The binder covered a patch of β-strands and flanking loops on the copper resistance protein CopC from Burkholderiaceae. This surface mixes nonpolar side chains, including a phenylalanine and a methionine, with lysines, an arginine and several acidic residues.

Target sequence: MNAHFKKSLVSLTAAIAIAPAIAFAHGKLESAEPAPGSTVSSVTSPLRMTFNEELEPAFSTARVTDAKGSAVSTEKAKVDSANPRSLTLGVPKLAVGTYSVDWAVMTHDGHKTKGKYNFTVK

Starting design, a 64-residue minibinder: MNLSPRAKERLKRAIKEEDMDFEKFYEYMLDVIRPDIEYNPKMAEEAERMVRKMYDSLMRDINQ

Backbone model:
Amino acid sequence: MNAHFKKSLVSLTAAIAIAPAIAFAHGKLESAEPAPGSTVSSVTSPLRMTFNEELEPAFSTARVTDAKGSAVSTEKAKVDSANPRSLTLGVPKLAVGTYSVDWAVMTHDGHKTKGKYNFTVK
Amino acid sequence: MNLSPRAKERLKRAIKEEDMDFEKFYEYMLDVIRPDIEYNPKMAEEAERMVRKMYDSLMRDINQ
């Protein structure tokens, strides 16, 4: 017996929370390069995600996938020690296509937030 | 593993409020380690060890 067949109940409850998702401000993504939803002609490595609070390096991560869901980031994301509100992620030269960034961070006060955004290279 | 003092206190509070054993704590922390695991699946064992060391340390503080 395993609980894997009951995953649908968990996902349904998570989806219901989206309508009032204005309550929290901790660990909010303020900006990114490339910007969420943008279309760019080229991408300079590393990608940069900047948050409204300083991040815990041990528990702040991200990855980038292409349209097929394959990972394209070349290294583990790092909190920039000179700018601890920023999470950086090295990538190779990216081909034309749409990319998905999944991120998850912990702030210095222990709040956890996660998010996802896309950008397109043309 | 170094956590800021405020993050440490919040994690201890979460453990106490939810009466977390290690498996509950690992699941609670999974949201912030999942991108690393998907980046390099071999890191899953290392992530579990890291989280277990963190849990054990937090429990020692709680039990003092």

The binder's N-terminal loop and helix 1 met target Glu56 and the His108 loop. Helix 2 lay against the strands, and helix 3 reached target Phe59 and Lys76. All swaps below were made in the binder. The structures and outcomes are a model's predictions, plausible but unverified by experiment.

## Mutant 1: positions 32, 35, 36 and 43

Engineered into the starting design, p.Val32Lys, p.Pro35Gln, p.Asp36Thr and p.Met43Asp greatly loosened predicted binding. Binder Val32 had rested against target Phe59 and Lys112, and Pro35 against target Thr61, Ala62 and Ala104. Binder Asp36 and Met43 had both met target Lys76, the former through a salt bridge. The mutant could not be placed reliably, but putting a lysine beside target Lys112 and removing a salt bridge were both plausible costs.

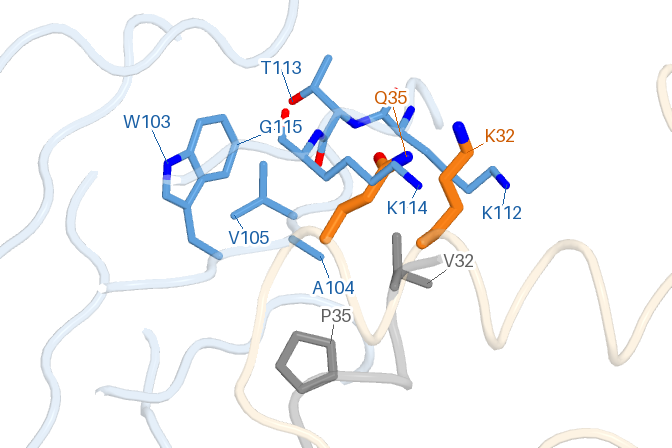
Swaps p.Val32Lys and p.Pro35Gln are overlaid on the earlier pose near target Ala104 and Lys112, with old side chains gray, new ones orange and target residues blue. These views use one predicted model apiece and draw its polar contacts as dashes; the discussion ignores those that don't recur across predictions.

## Mutant 2: position 31

By the model's reckoning, p.Asp31Glu bound about as well as the starting design. The helix 2 aspartate had paired with target Lys114, whereas the longer glutamate paired with target Lys112. Trading one salt bridge for another apparently came out even, and the aspartate stayed.

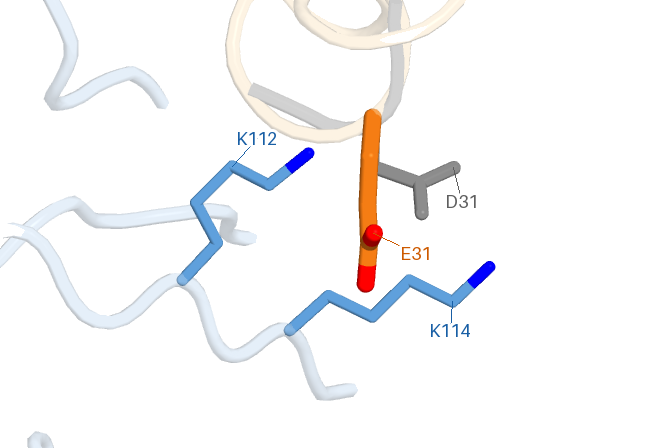
Swap p.Asp31Glu is shown with target Lys112 and Lys114.

## Mutant 3: position 28

With p.Tyr28Arg installed, the binder was predicted to be inferior to the starting design. This helix 2 tyrosine had leaned on target Lys112 and made a backbone hydrogen bond to it. No dependable pose emerged, though an arginine might well repel the lysine that an aromatic ring had accommodated.

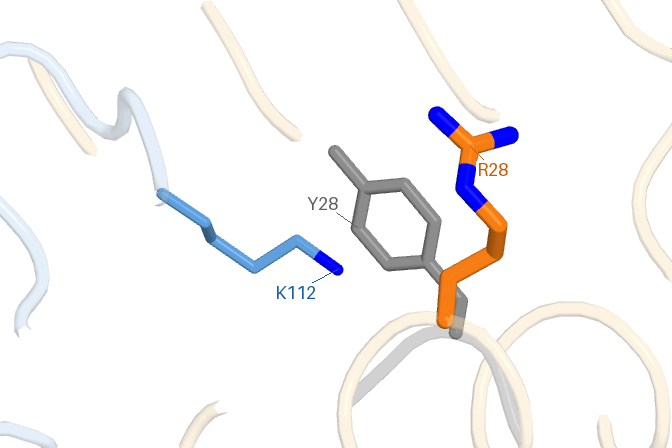
Swap p.Tyr28Arg is shown beside target Lys112.

## Mutant 4: positions 2, 10, 29 and 35

Together, p.Asn2Phe, p.Arg10Leu, p.Met29Phe and p.Pro35Ile seemed to hurt modelled binding badly relative to the starting design. Binder Asn2 had only grazed target Glu56, but Arg10 had hydrogen-bonded to the backbone of target Asp109, which a leucine side chain cannot do. Binder Met29, against target Phe59 and Met106, and Pro35, against the strands, both became bulkier. Without a trustworthy pose, the cause remained open.

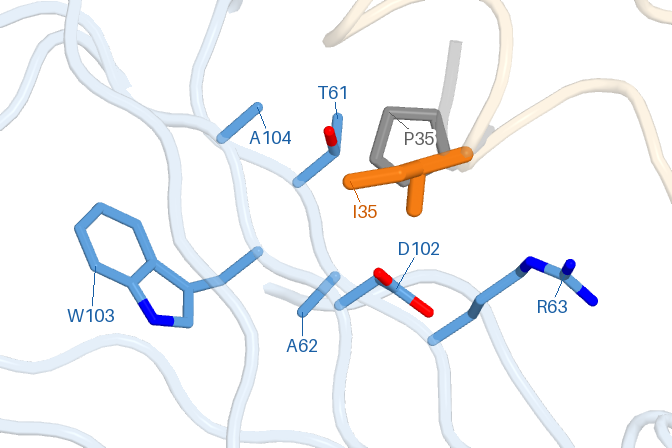
Swap p.Pro35Ile is overlaid on the earlier pose near target Thr61, Ala62 and Ala104.

## Mutant 5: positions 10, 31, 38 and 39

Built into the starting design, p.Arg10Thr, p.Asp31Gln, p.Glu38Trp and p.Tyr39Gln sharply weakened predicted binding. Binder Asp31 and Glu38 lost the charges that had paired with target Lys114 and Arg63. Binder Arg10 and Tyr39 had both hydrogen-bonded to the target's backbone. The new arrangement was uncertain, but disturbing so many polar contacts probably added up.

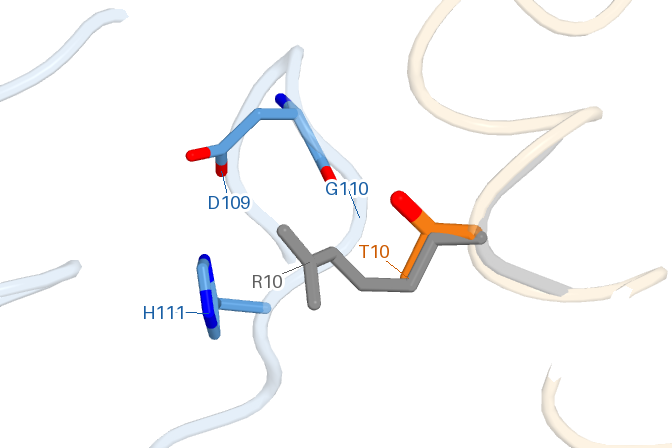
Swap p.Arg10Thr is overlaid on the earlier pose near target Asp109, Gly110 and His111.

## Mutant 6: position 39

The model rated p.Tyr39Ala a far stronger binder than the starting design. The tyrosine, at the end of helix 2, had touched target Glu75 and hydrogen-bonded to the backbone of target Thr74 and Glu75. Alanine sat against target Arg63 instead, while binder Asn40 picked up contact with target Thr74 and a hydrogen bond to its backbone.

The ring may have been too bulky for the helix to settle well, so a hydrogen bond alone is no proof that a side chain helps. This became the best design so far.

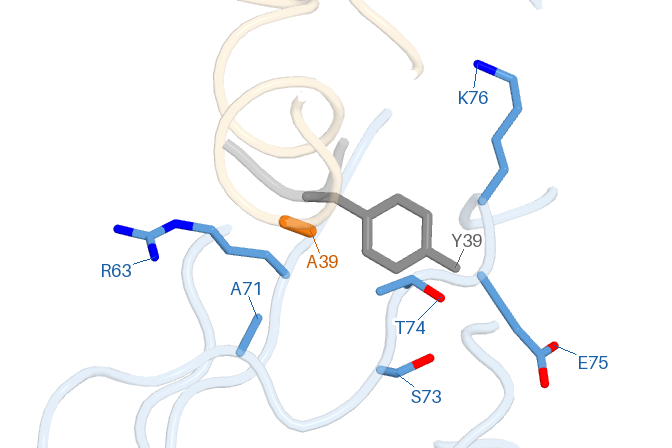
Swap p.Tyr39Ala is shown with target Arg63, Thr74 and Glu75.

## Mutant 7: position 6

Carrying p.Arg6Tyr, the binder was predicted to be far inferior to mutant 6. In that design, the helix 1 arginine lay against target Asp109 and formed a salt bridge with it. The tyrosine version had no reliable pose, and losing the charge pair was a likely reason for the drop.

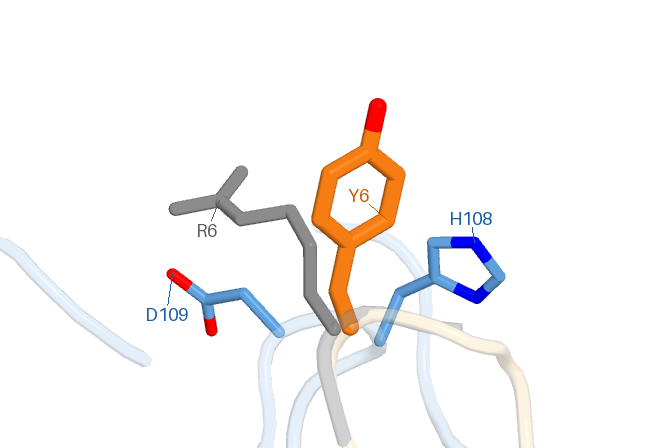
Swap p.Arg6Tyr is shown with target His108 and Asp109.

## Mutant 8: positions 2, 3, 7 and 36

The combination of p.Asn2His, p.Leu3Trp, p.Ala7Tyr and p.Asp36Gln appeared very damaging to the computed binding of mutant 6. Binder Leu3 had touched target Glu56 and Phe59, and Ala7 had sat close enough to target His108 for their backbones to hydrogen-bond. Large rings may have crowded this corner, although the model settled on no clear pose. Binder position 36 also lost the charge that paired with target Lys76.

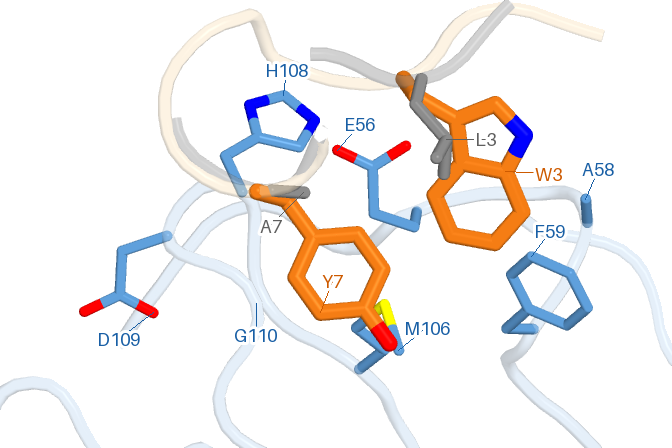
Swaps p.Ala7Tyr and p.Leu3Trp are overlaid on the earlier pose near target Glu56, Phe59 and His108.

## Mutant 9: position 4

Introduced into the best design so far, p.Ser4Thr greatly loosened predicted binding. Threonine kept the loop serine's hydrogen bonds to target Glu56 and its contact with target His108, and even added a bond to that histidine's backbone. Elsewhere, binder Asn40 lost its hydrogen bond to target Thr74. These contacts did not explain so large a penalty for one methyl group.

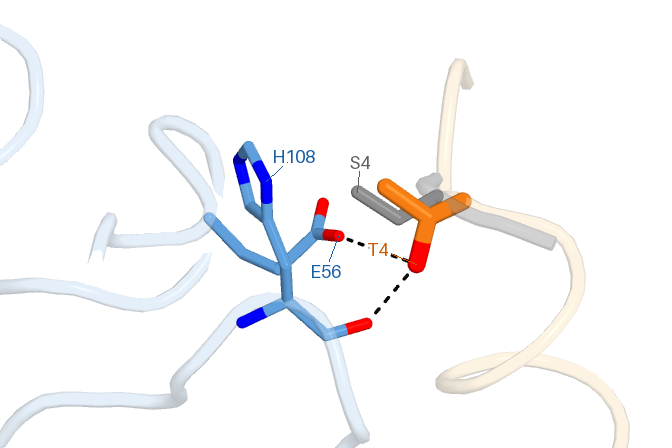
Swap p.Ser4Thr is shown with target Glu56 and His108.

## Mutant 10: positions 3, 10, 32 and 40

As modelled, the mutant with p.Leu3His, p.Arg10Gln, p.Val32Asp and p.Asn40Gly was a far weaker binder than mutant 6. Binder His3 gained a hydrogen bond to target Glu56, and Asp32 a salt bridge to target Lys112, but both positions let go of target Phe59. Hydrogen bonds to target Asp109, Thr61 and Thr74 also vanished from binder positions 10, 32 and 40. The new polar contacts apparently could not cover these losses.

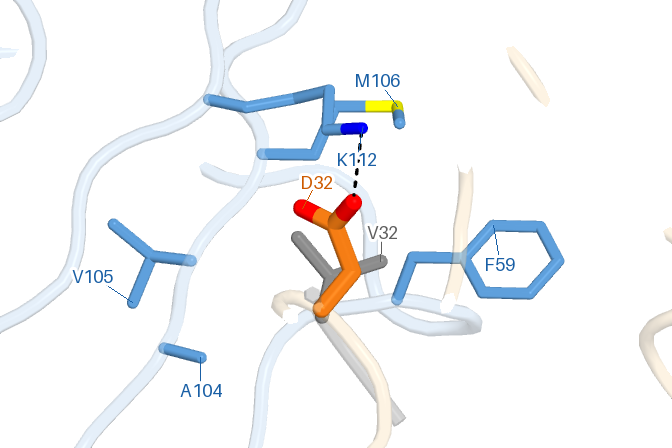
Swap p.Val32Asp is shown with target Phe59, Met106 and Lys112.

## Mutant 11: position 43

With p.Met43Tyr in place, the binder was predicted to be superior to mutant 6. Like the methionine, this helix 3 tyrosine lay against target Lys76. Binder Glu46 gained a salt bridge to that lysine and Pro35 reached target Trp103, while binder Asn40 left target Thr74. A flat ring may have supported the lysine's long hydrocarbon stem better. The swap was carried forward.

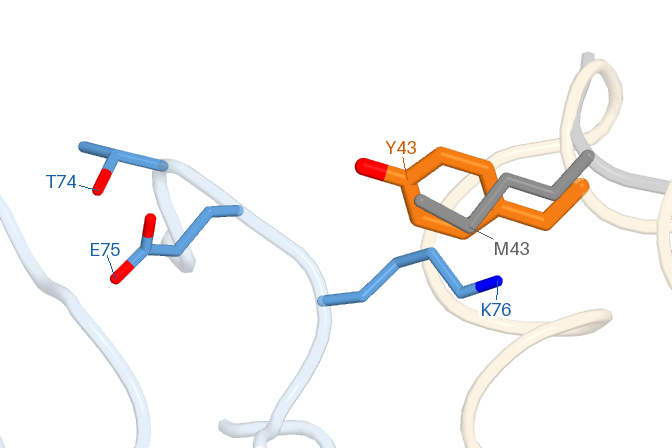
Swap p.Met43Tyr is shown with target Thr74, Glu75 and Lys76.

## Mutant 12: positions 4, 6, 7 and 46

Made together in mutant 11, p.Ser4Arg, p.Arg6Lys, p.Ala7His and p.Glu46Trp seemed to harm predicted binding severely. The small binder residues Ser4 and Ala7 had fitted against target Glu56 and His108, with binder Arg6 on target Asp109. No convincing pose was found. Crowding there was one suspect, and losing binder Glu46's salt bridge to target Lys76 was another.

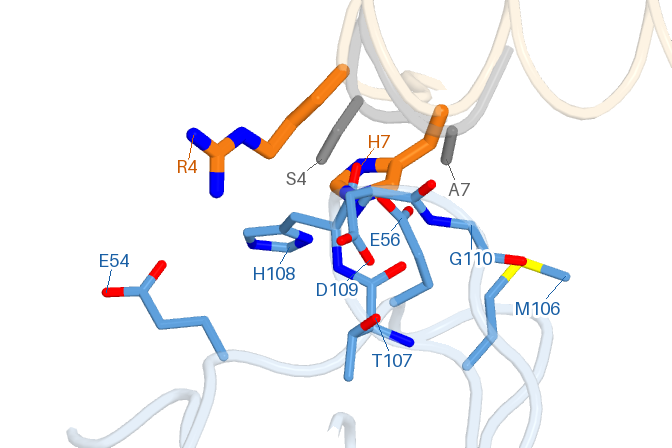
Swaps p.Ala7His and p.Ser4Arg are overlaid on the earlier pose near target Glu56 and His108.

## Mutant 13: position 38

Engineered into mutant 11, p.Glu38Asp roughly preserved predicted binding. The shorter acid on helix 2 still touched target Arg63 but no longer formed the salt bridge, and binder Ile33 slipped off target Phe59. Neither contact therefore looked essential. Mutant 11 remained the best design so far.

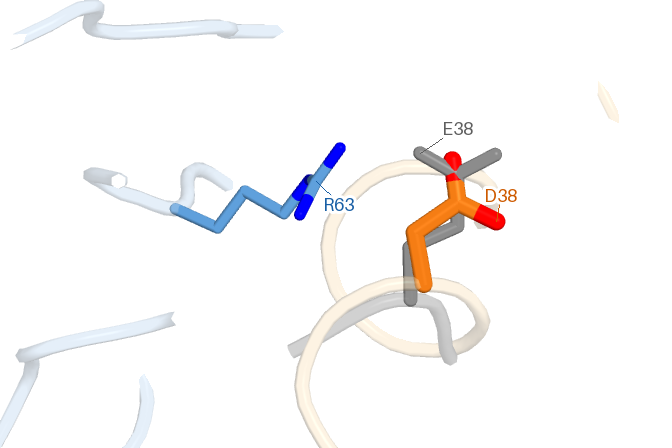
Swap p.Glu38Asp is shown beside target Arg63.

## Mutant 14: positions 1, 38, 43 and 54

By the model's estimate, p.Met1Gln, p.Glu38Asp, p.Tyr43Phe and p.Met54Ile made a stronger binder than mutant 11. Binder Phe43 touched target Glu75 as well as Lys76, and Ile54 kept the methionine's contact with target Phe59. Binder Gln1 gave up target Ala58, while Asp38 again met target Arg63 without a salt bridge.

Since p.Glu38Asp alone had been neutral, improved packing from helix 3 was a reasonable guess, but no single swap could be credited. All four were carried forward.

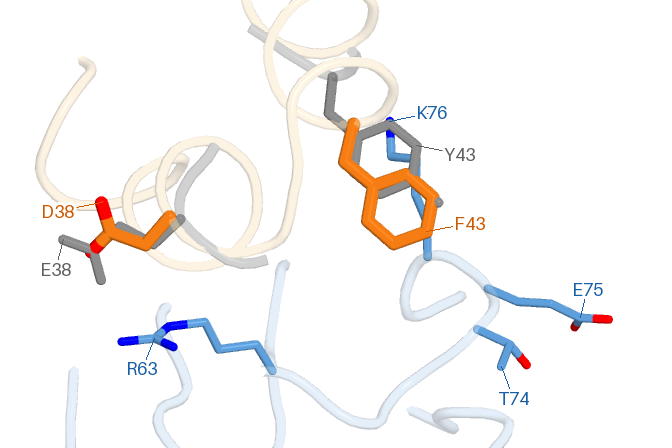
Swaps p.Tyr43Phe and p.Glu38Asp are shown with target Arg63, Glu75 and Lys76.

## Mutant 15: positions 32, 35, 39 and 43

With p.Val32Lys, p.Pro35Val, p.Ala39Trp and p.Phe43Asp installed, predicted binding was far inferior to that of mutant 14. Charges replaced the nonpolar groups that had covered target Phe59 and Lys76, the proline on the strands was gone, and a large ring returned to binder position 39. Any of these could have contributed, and the pose was too uncertain to say more.

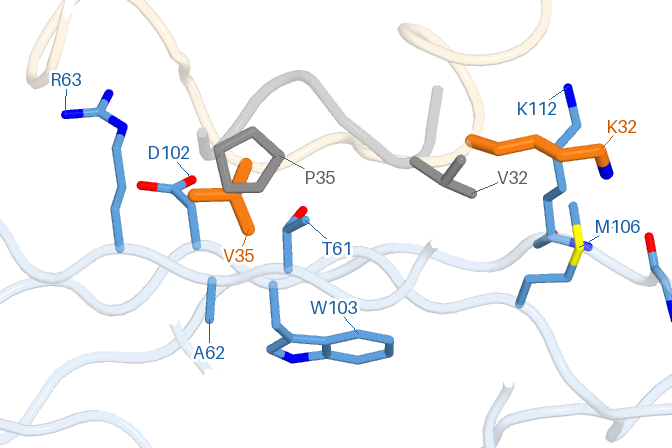
Swaps p.Pro35Val and p.Val32Lys are overlaid on the earlier pose near target Thr61, Trp103 and Lys112.

## Mutant 16: positions 10, 35, 43 and 53

The set p.Arg10His, p.Pro35Leu, p.Phe43Tyr and p.Lys53Ala seemed to hurt computed binding relative to mutant 14. Binder His10 stayed against target Gly110 and His111 but lacked arginine's bond to the backbone of target Asp109. Binder Leu35 traded target Arg63 and Ala104 for Asp102, suggesting a different fit on the strands. Contact with target Glu75 and the salt bridge to target Lys114 also disappeared. Binder position 53 had no lasting contact either way.

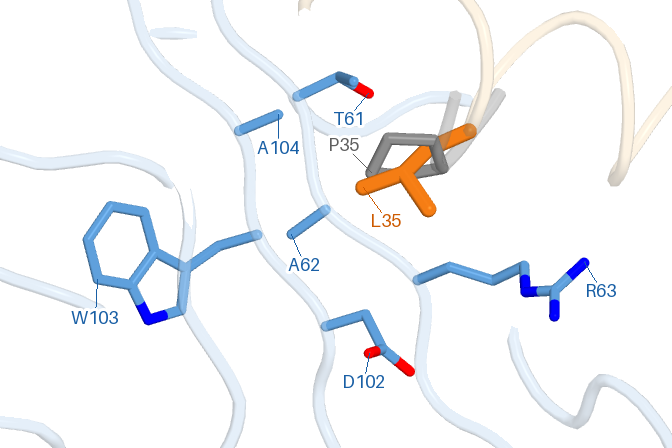
Swap p.Pro35Leu is shown with target Thr61, Asp102, Trp103 and Ala104.

## Mutant 17: positions 10, 32, 35 and 43

Added to the best design so far, p.Arg10Pro, p.Val32Ala, p.Pro35Val and p.Phe43Ile drastically weakened predicted binding. The model offered no firm pose. Proline may have distorted helix 1 besides removing the arginine's hydrogen bond, and alanine had less surface than valine to offer target Phe59. The other two swaps reshaped the side chains facing the strands and target Lys76.

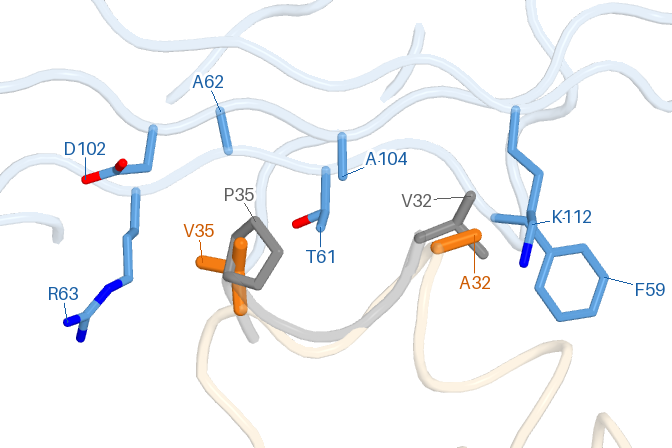
Swaps p.Pro35Val and p.Val32Ala are shown with target Phe59, Thr61 and Ala104.

## Mutant 18: positions 31, 39, 43 and 46

The model judged the mutant with p.Asp31Ser, p.Ala39Gly, p.Phe43Tyr and p.Glu46Leu a far weaker binder than mutant 14. Binder Asp31 had bridged target Lys112 and Lys114, whereas serine only hydrogen-bonded to the former. Binder Leu46 lost the salt bridge to target Lys76, Tyr43 lost target Glu75, and Gly39 scarcely reached target Arg63. Lost charge pairing probably contributed, and glycine may also have frayed the end of helix 2.

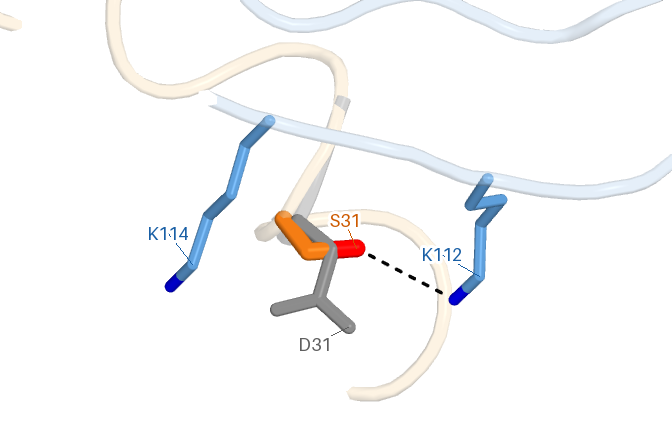
Swap p.Asp31Ser is shown with target Lys112 and Lys114.

Mutant 14 was the best design overall, with far better predicted binding than the start. Its net swaps were p.Met1Gln, p.Glu38Asp, p.Tyr39Ala, p.Met43Phe and p.Met54Ile.

Final sequence: QNLSPRAKERLKRAIKEEDMDFEKFYEYMLDVIRPDIDANPKFAEEAERMVRKIYDSLMRDINQ

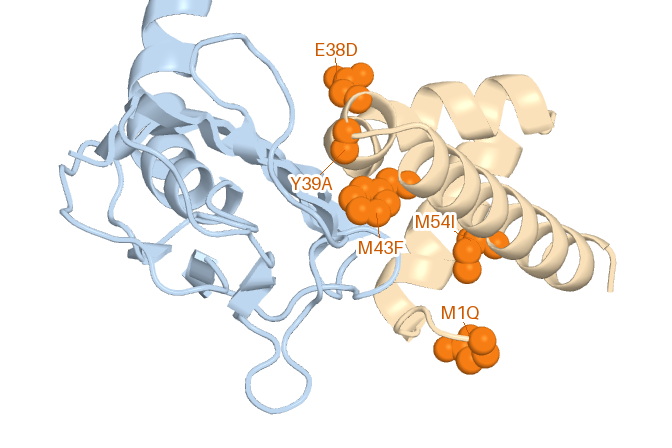
The final complex is shown with the target pale blue, the binder pale orange and side chains that differ from the start as orange spheres.

The predictions most clearly favored alanine over tyrosine at binder position 39, beside target Arg63, and an aromatic ring at 43, against target Lys76. They also favored keeping binder Ser4 by target Glu56 and His108, Arg6 by target Asp109, and Tyr28 on target Lys112. Either aspartate or glutamate served at binder positions 31 and 38.

The remaining preferences were less certain because they rested on contacts and combined swaps. The best design surrounded target Phe59 with nonpolar binder residues at 3, 29, 32, 33, 50 and 54. It kept binder Pro35 on the strands, a small Ala7 and a long Arg10 at the target's His108 loop, and acids at 31, 36 and 46 facing the target's lysines. The predictions argued against removing those acids, adding bulk at binder positions 4, 7 or 39, replacing Pro35, or putting a charge at 32 or 43.